# Shaping a minibinder against Thioesterase III

The surface of Thioesterase III that this binder covers has two main parts: an exposed β-strand edge and a neighbouring helix that carries both hydrophobic and acidic side chains. The binder, 85 residues long, pairs its third strand with that edge and lays its first helix alongside, while its loops reach the rim of the site.

Target sequence: MSLSSVQLRVRGYHLDGYGHVNNARYLEFMEEGRWAFFDEHPSLMKELHDAGRAFVVVNLNIDYRAAAVQGDDLVIMTGIVEVGERSAICHHQIRRKDGQLVAKADLTFVLLDIRANKASPIEGHVRDTLASLTVEKSVFAD

Starting binder: SLLREIRDIEPDEILVRIVMESRDFDAVLEAPSAAIDAARAKFGPDVPIRVNIDITPGTYRDEDGRIRDVYIYEVRARPLTPEEQ

Folding the sequences together gives this model.
């Protein structure tokens, strides 16, 4: 699928002293969204592993728009929105089930050659796969 | 973390710089939490904020003078402008 969707209900252990979801928890929720996304593409992940390569995050830009509280039902949507020569952009949106945007993020990742410890070009089958999964950000809108 | 610094870099912006030996982003996602907590303490719990996190390789001289290969997390937090909201 070109988008993953993860649902969760906010629990008391997610909250800070103000009764709001701790902002670092949204990073964990986004991580779960990325797991759900790539779990649908195990052959891609095996190809990278076998080639000694991994996706690594180099930048994350997050807007925290509205607080979530205990009992809220959240939907985390995740997808690829851009594939460049050596980097790609993963987009996240977290919404309450009523459609209110709670947070959104752009996550820039590179394809690391683990042995060389340097970014490598996104090309070949890896590039074709990521490009085939790329969507416009408008598909995240409610 | 090997180092943690928090400072105001603009009237409305906080910079947190954290130096760590690990690049396992999933394992260290909580490394930015200090910046987010500082922003919430300064700007209030209800103010929408933008957080930018840059992760770059570097070197760090520890208290014993040893040079270590590290990853530098630079976390910038500020309120969203009305236009951004």
């Amino acid at each position: 699928m070109s988008l993953s969707s993860v649902q969760l209900r906010v629990r008391g252990y997610h909250l800070d002293g103000y009764g709001h979801v701790n902002n670092a928890r949204y990073l964990e929720f986004m991580e779960e969204g990325r797991w759900a996304f790539f779990d649908e593409h195990p052959s891609l992940m095996k190809e990278l592993h076998d080639a000694g390569r991994a996706f690594v995050v180099v930048n994350l830009n997050i807007d925290y728009r509205a607080a979530a509280v205990q009992g809220d039902d959240l939907v985390i949507m995740t997808g690829i929105v851009e594939v460049g020569e050596r980097s790609a952009i993963c987009h996240h949106q977290i919404r309450r089930k009523d459609g209110q945007l709670v947070a959104k993020a752009d996550l820039t990742f590179v394809l690391l050659d683990i042995r060389a410890n340097k970014a490598s070009p996104i090309e070949g089958h890896v590039r074709d796969t990521l490009a085939s999964l790329t969507v416009e950000k408008s598909v995240f809108a409610d | 973390s090997l180092l943690r610094e928090i400072r105001d870099i603009e009237p409305d912006e906080i910079l947190v710089r954290i130096v760590m030996e690990s690049r396992d982003f999933d394992a260290v996602l909580e490394a930015p939490s200090a910046a987010i907590d500082a922003a919430r303490a300064k700007f209030g719990p209800d103010v929408p904020i933008r957080v930018n996190i840059d992760i770059t390789p570097g070197t760090y001289r520890d208290e014993d003078g040893r040079i270590r290969d590290v990853y530098i997390y630079e976390v910038r937090a500020r309120p969203l402008t009305p236009e951004e909201q």

Every structure and outcome here comes from computational prediction, and none from a laboratory measurement. Each variant is built on the best design so far, called the template, and compared with it. Target residues are always labelled as such; all others belong to the binder.

## The paired strand and its flanks

The first variant is P48D/R50Q/V51H/I55F. In the template, P48 rests against target R65, and R50 meets target N61 and forms a salt bridge with target D63. V51 and I55 pair with the target backbone while their side chains touch target Y64 and V58, respectively. The result is a large predicted loss. The binder cannot be placed reliably, so there are no new contacts to interpret and no single edit to blame.

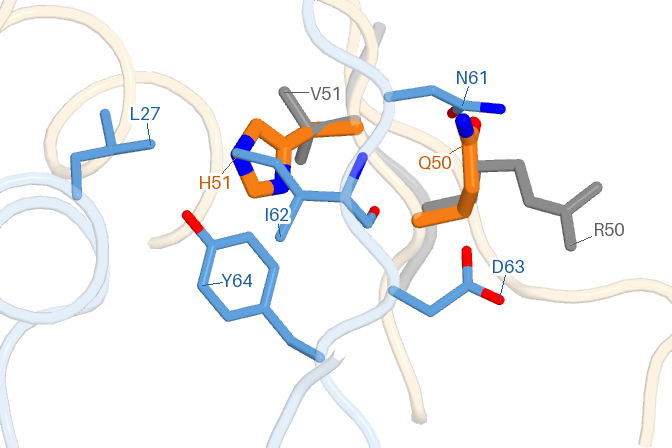
V51H and R50Q, overlaid on the template's pose, with old side chains in gray, new ones in orange and target L27, N61, I62, D63 and Y64 in blue. Only one of the repeated predictions is pictured each time, with dashes for its possible hydrogen bonds; the text follows the consensus of the predictions, so the two can differ.

R23N/L29R/P48Y/I49V changes residues that lie against target V56, L27, R65 and Y64, in that order. This variant underperforms in silico. R29 forms salt bridges with target E28 and E31, but N23 only grazes target V57, and V49 keeps just its backbone bond to target Y64. The new charge pairs may not make up for the lost packing.

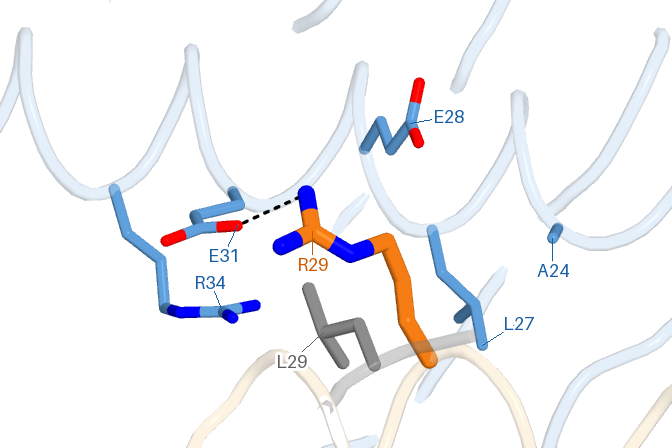
L29R beside target L27, E28 and E31.

## The binder helix and the rim

V28L lengthens a helix residue that has no steady contact with the target. The edit is predicted to strengthen binding. L28 reaches target L60, although R23 loses its hydrogen bond to the backbone of target V57. Leucine probably fills hydrophobic space that valine is too short to reach. V28L joins the template.

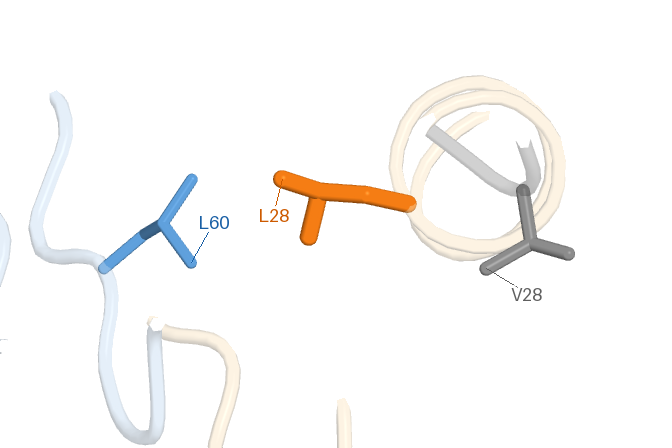
V28L and target L60, with the earlier binder overlaid on the variant's pose.

L80I alters a loop residue that leans on target R65. Predicted binding stays about the same, and the template keeps L80. I80 touches target D63 instead, which looks like an even trade at the rim.

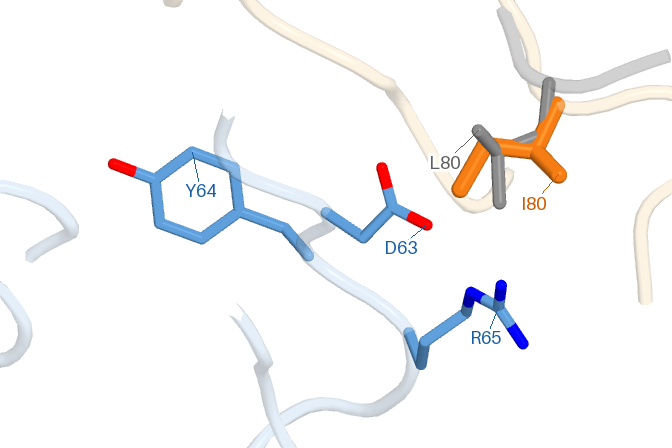
L80I near target D63, Y64 and R65.

Next comes L29V/P48I/N52T/E84R. L29 spans target A24, L27 and E28, N52 hydrogen-bonds to target N59, and both P48 and E84 contact target R65. Together the edits are expected to hurt badly. I48 still meets target R65 and T52 bonds to target N61, but V29 retains only target A24, and R84 has no stable partner. L28 also comes away from target L60, so thinner hydrophobic packing may contribute.

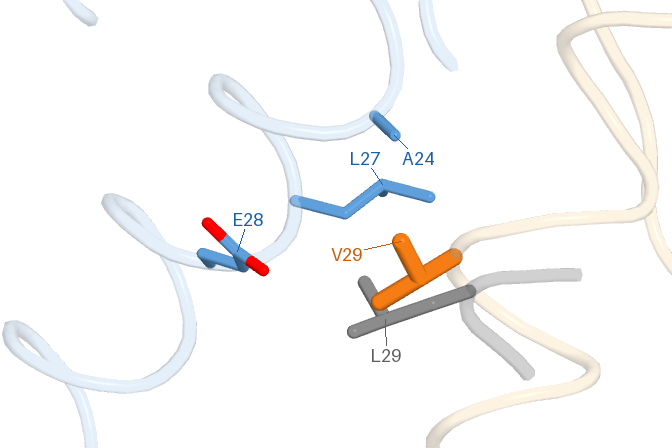
L29V facing target A24, L27 and E28.

P45W puts a large aromatic ring where proline touches target Y18. The prediction hardly moves, so P45 stays. Tryptophan meets the same tyrosine, and its extra surface apparently adds little in this loop.

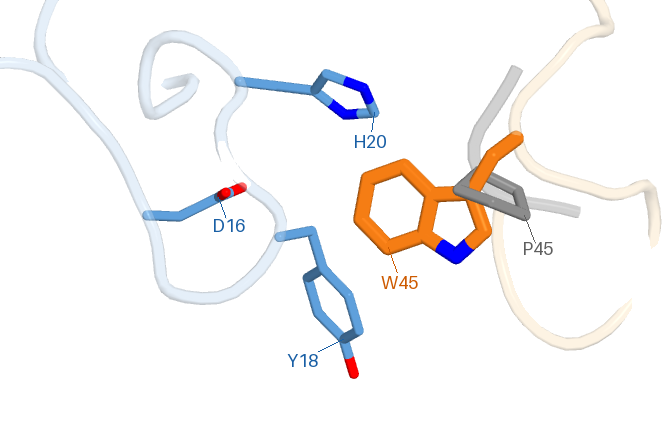
P45W with target D16, Y18 and H20.

D46S removes the charge from a loop residue that only brushes target H20. It is expected neither to help nor to hurt, and is not carried forward. Serine makes the same faint contact, suggesting that this position contributes little.

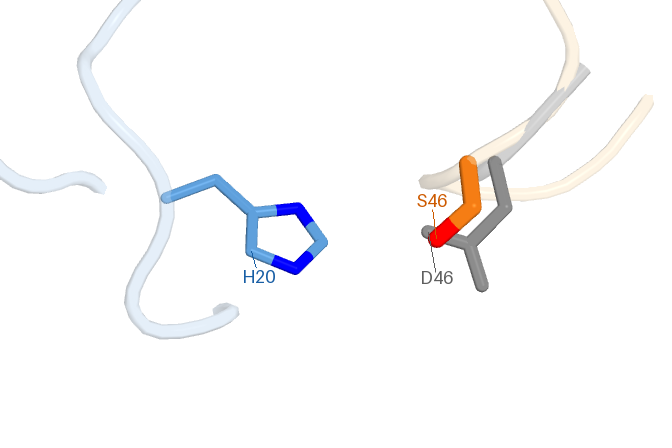
D46S next to target H20.

## Where strand and helix meet the target

In L29Y/R40S/V51W/I55K, the original L29 lies on the target helix, and R40 skims target N23 and Y64. V51 and I55 cover target Y64 and V58. The combination is predicted to weaken binding sharply. W51 and K55 keep their backbone bonds, but W51 shifts to target I62 and K55 no longer packs against target V58. Y29 gains a hydrogen bond to target E31, S40 makes only slight contact with target Y18, and L28 loses target L60. Bulk and charge on the strand plausibly disturb the fit, though neither is tested alone.

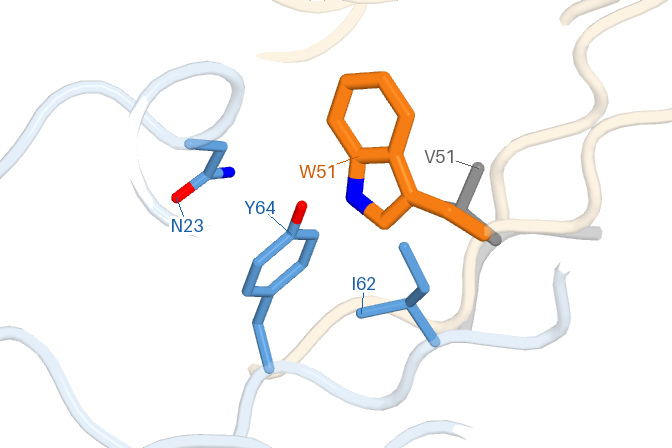
V51W among target N23, I62 and Y64.

I49L reshapes a residue that meets target Y64 through both backbone and side chain. In silico it is level with the template, which retains I49. Leucine preserves the backbone bond and gives up the packing, so that side-chain contact seems dispensable by itself.

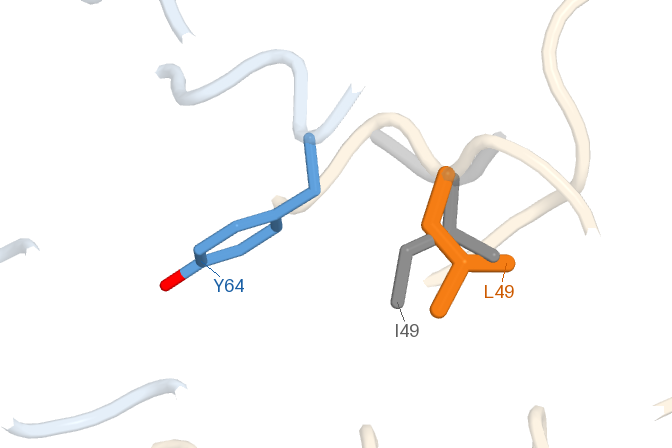
I49L alongside target Y64.

F25L replaces a ring that stretches across target L27, E28 and E31. There is no clear predicted change, and F25 remains. Of those partners L25 keeps only target E31, which suggests that the ring's wider reach is worth little.

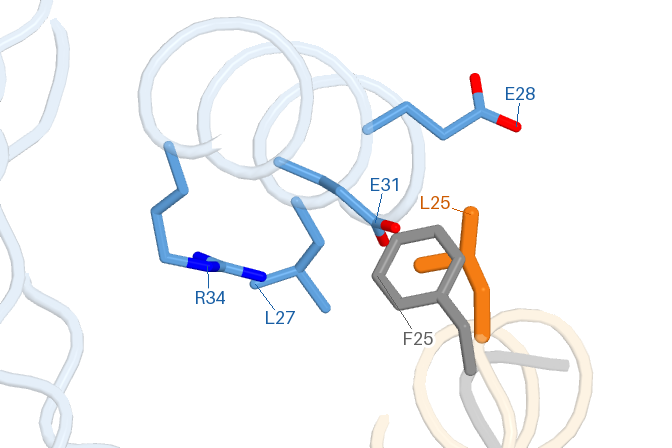
F25L opposite target L27, E28, E31 and R34.

## Helix against helix

E10A/L29K/P32V/A35G combines edits on and off the interface. E10 and A35 have no steady target partner, L29 contacts target A24, L27 and E28, and P32 just reaches target L27. This variant outperforms the template in silico and replaces it. K29 keeps leucine's contacts and adds a salt bridge to target E28, while V32 settles against target L27 and Y64. Lysine offers a hydrocarbon stem with a charged tip, and valine restores a backbone NH that proline lacks. Either could help, but the credit cannot be divided among the edits.

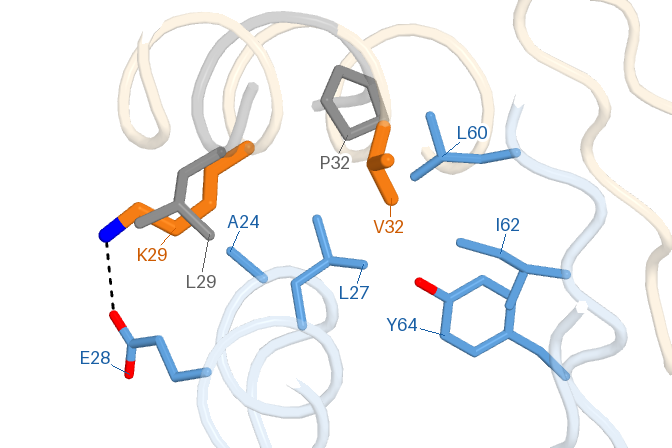
L29K and P32V with target A24, L27, E28, L60, I62 and Y64.

I36A trims a helix side chain that sits against target N23 and Y64. The outcome is a predicted gain, and the edit is carried forward. A36 touches only target N23, but V32 now reaches target A24 and L60, and P45 rests on target Y18. A smaller residue probably lets the helix seat more snugly, so the benefit shows up at other positions.

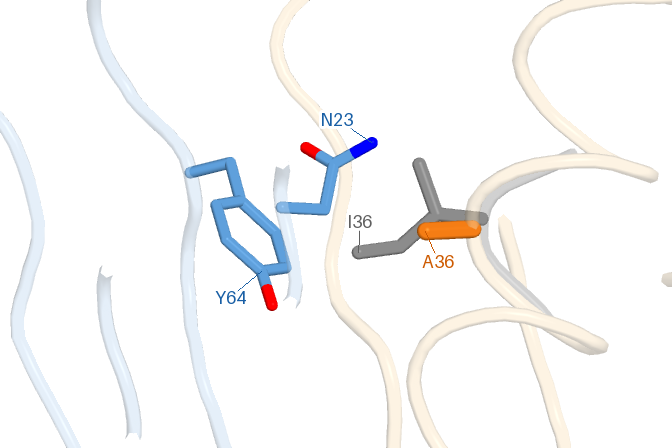
I36A beside target N23 and Y64.

K29S shortens the lysine that lies across target A24 and L27 and pairs with target E28. Modelled binding is essentially unchanged, and the template keeps K29. Serine has no salt bridge and only glancing contact with target A24 and L27. The bridge therefore seems unlikely to be the main source of the earlier combined gain.

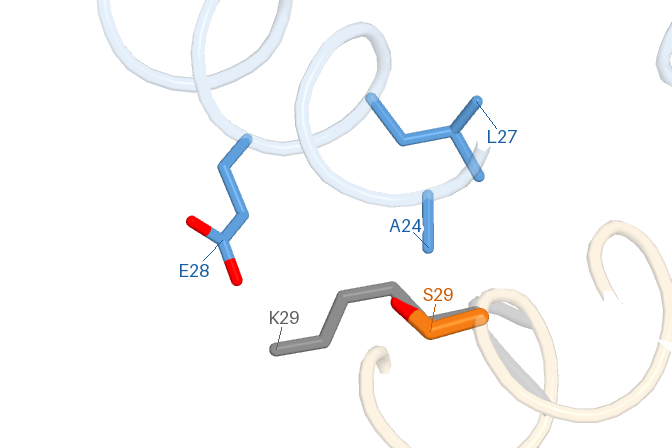
K29S facing target A24, L27 and E28.

## Across the interface

R23E/L28I/V51A/D54I spans loop, helix and strand. R23 contacts target V56 and N117, and L28 nestles among target L27, V57 and L60. V51 touches target Y64, and D54 hydrogen-bonds to target N59. These edits are expected to hurt. E23 and I54 scarcely reach the target, I28 keeps only target V57, and A51 offers just its backbone bond. Reduced packing at positions 28 and 51 is a plausible cause, though the lost polar contacts may also matter.

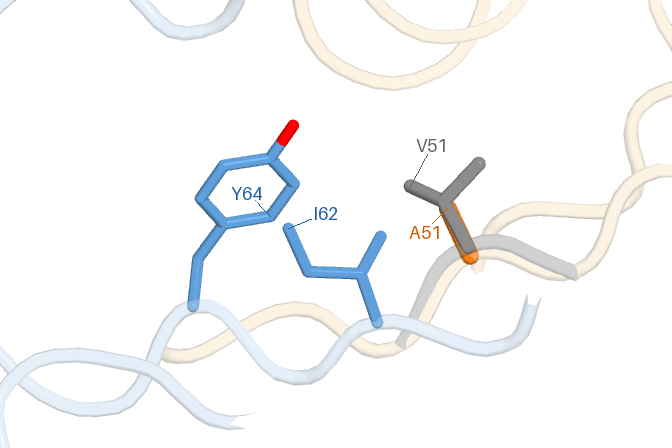
V51A near target I62 and Y64.

K29L/R40P/I49P/D54P replaces the partners of target E28, N23, Y64 and N59, respectively. A predicted loss follows. L29 cannot form the salt bridge, P40 shifts to target Y18, and P49 still holds target Y64. Both P54 and its neighbour I53 lack the former hydrogen bonds to target N59. Proline's constrained backbone may distort the strand or helix.

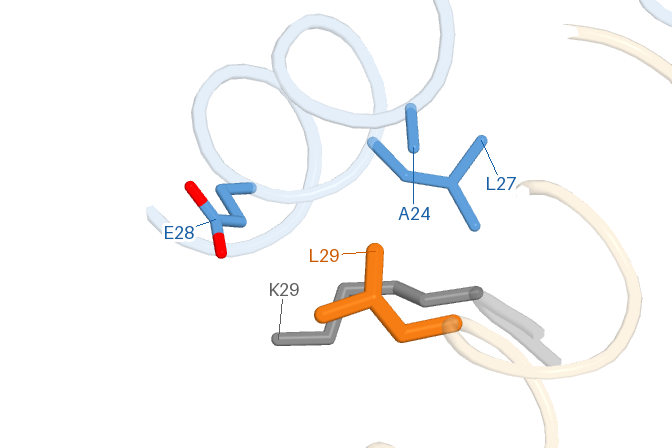
K29L with target A24, L27 and E28.

R23A cuts back the loop arginine that lies on target V56 and hydrogen-bonds to target N117. The variant roughly ties with the template in silico and is not kept. Alanine makes no lasting contact, so arginine's interactions appear optional.

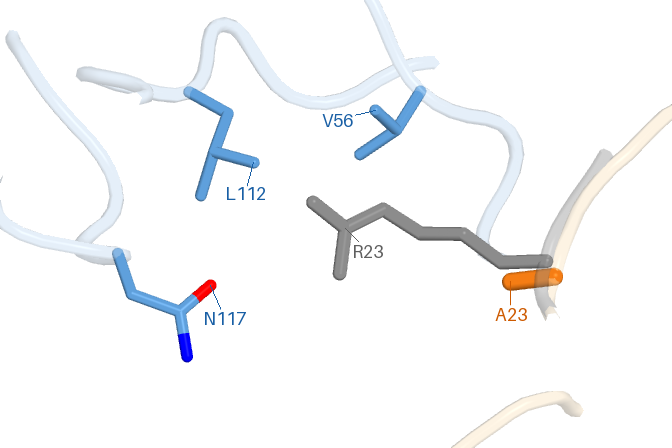
R23A near target V56, L112 and N117.

In F25W/K29I/S33Y/P48F, the original F25 and K29 lie along the target helix, S33 brushes target N22 and A24, and P48 meets target R65. The set is predicted to weaken binding. The new rings reach further: W25 to target R34, V57 and L107, Y33 onto target N22, and F48 to target Y64 and A66. However, I29 has no salt bridge, V32 loses target L60, and R40 trades its bond to target N23 for contacts with target D16 and Y18. Added bulk may nudge the helix out of its seat.

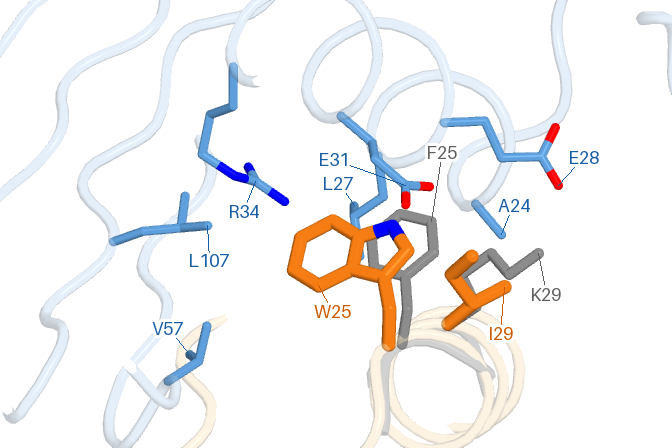
F25W and K29I with target L27, E28, E31, R34, V57 and L107.

R50N changes a strand residue that touches target N61 and forms a salt bridge with target D63. Computed binding holds steady, and R50 stays. N50 hydrogen-bonds to target N61 and D63 and to the backbone of target I62, which probably compensates for the missing charge pair.

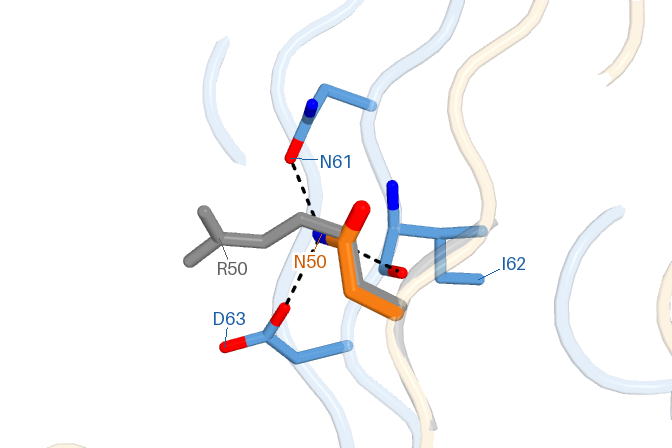
R50N alongside target N61, I62 and D63.

## The whole binding site

The best design overall carries E10A/V28L/L29K/P32V/A35G/I36A, a large predicted gain over the start, and its interface is modelled with confidence.

Final binder: SLLREIRDIAPDEILVRIVMESRDFDALKEAVSAGADAARAKFGPDVPIRVNIDITPGTYRDEDGRIRDVYIYEVRARPLTPEEQ

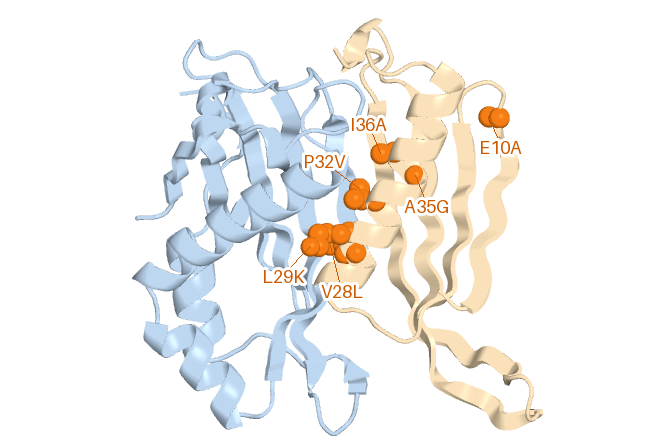
The final complex, with the target in pale blue, the binder in pale orange and side chains that differ from the start as orange spheres.

The predictions favor a binder whose strand pairs with target V58, L60, I62 and Y64 through the backbones of I55, I53, V51 and I49. Branched hydrophobic side chains suit this face, while the alternating positions 50, 52 and 54 offer polar groups to target N59, N61 and D63. On the helix, the clearest preferences are leucine at 28, long enough to reach target L60, and a small residue at 36 beside target N23. Valine at 32 fits between them, although its contribution is never isolated.

Positions 23, 25, 29, 45, 46, 49, 50 and 80 each tolerate the single edit tried, and neither the salt bridge at 29 nor that at 50 appears essential alone. The evidence on what to avoid comes only from combined edits. With that caution, the predictions disfavor changing the size or polarity of V51 and I55, introducing several prolines into the strand and helix, and crowding the helix face with large aromatic rings.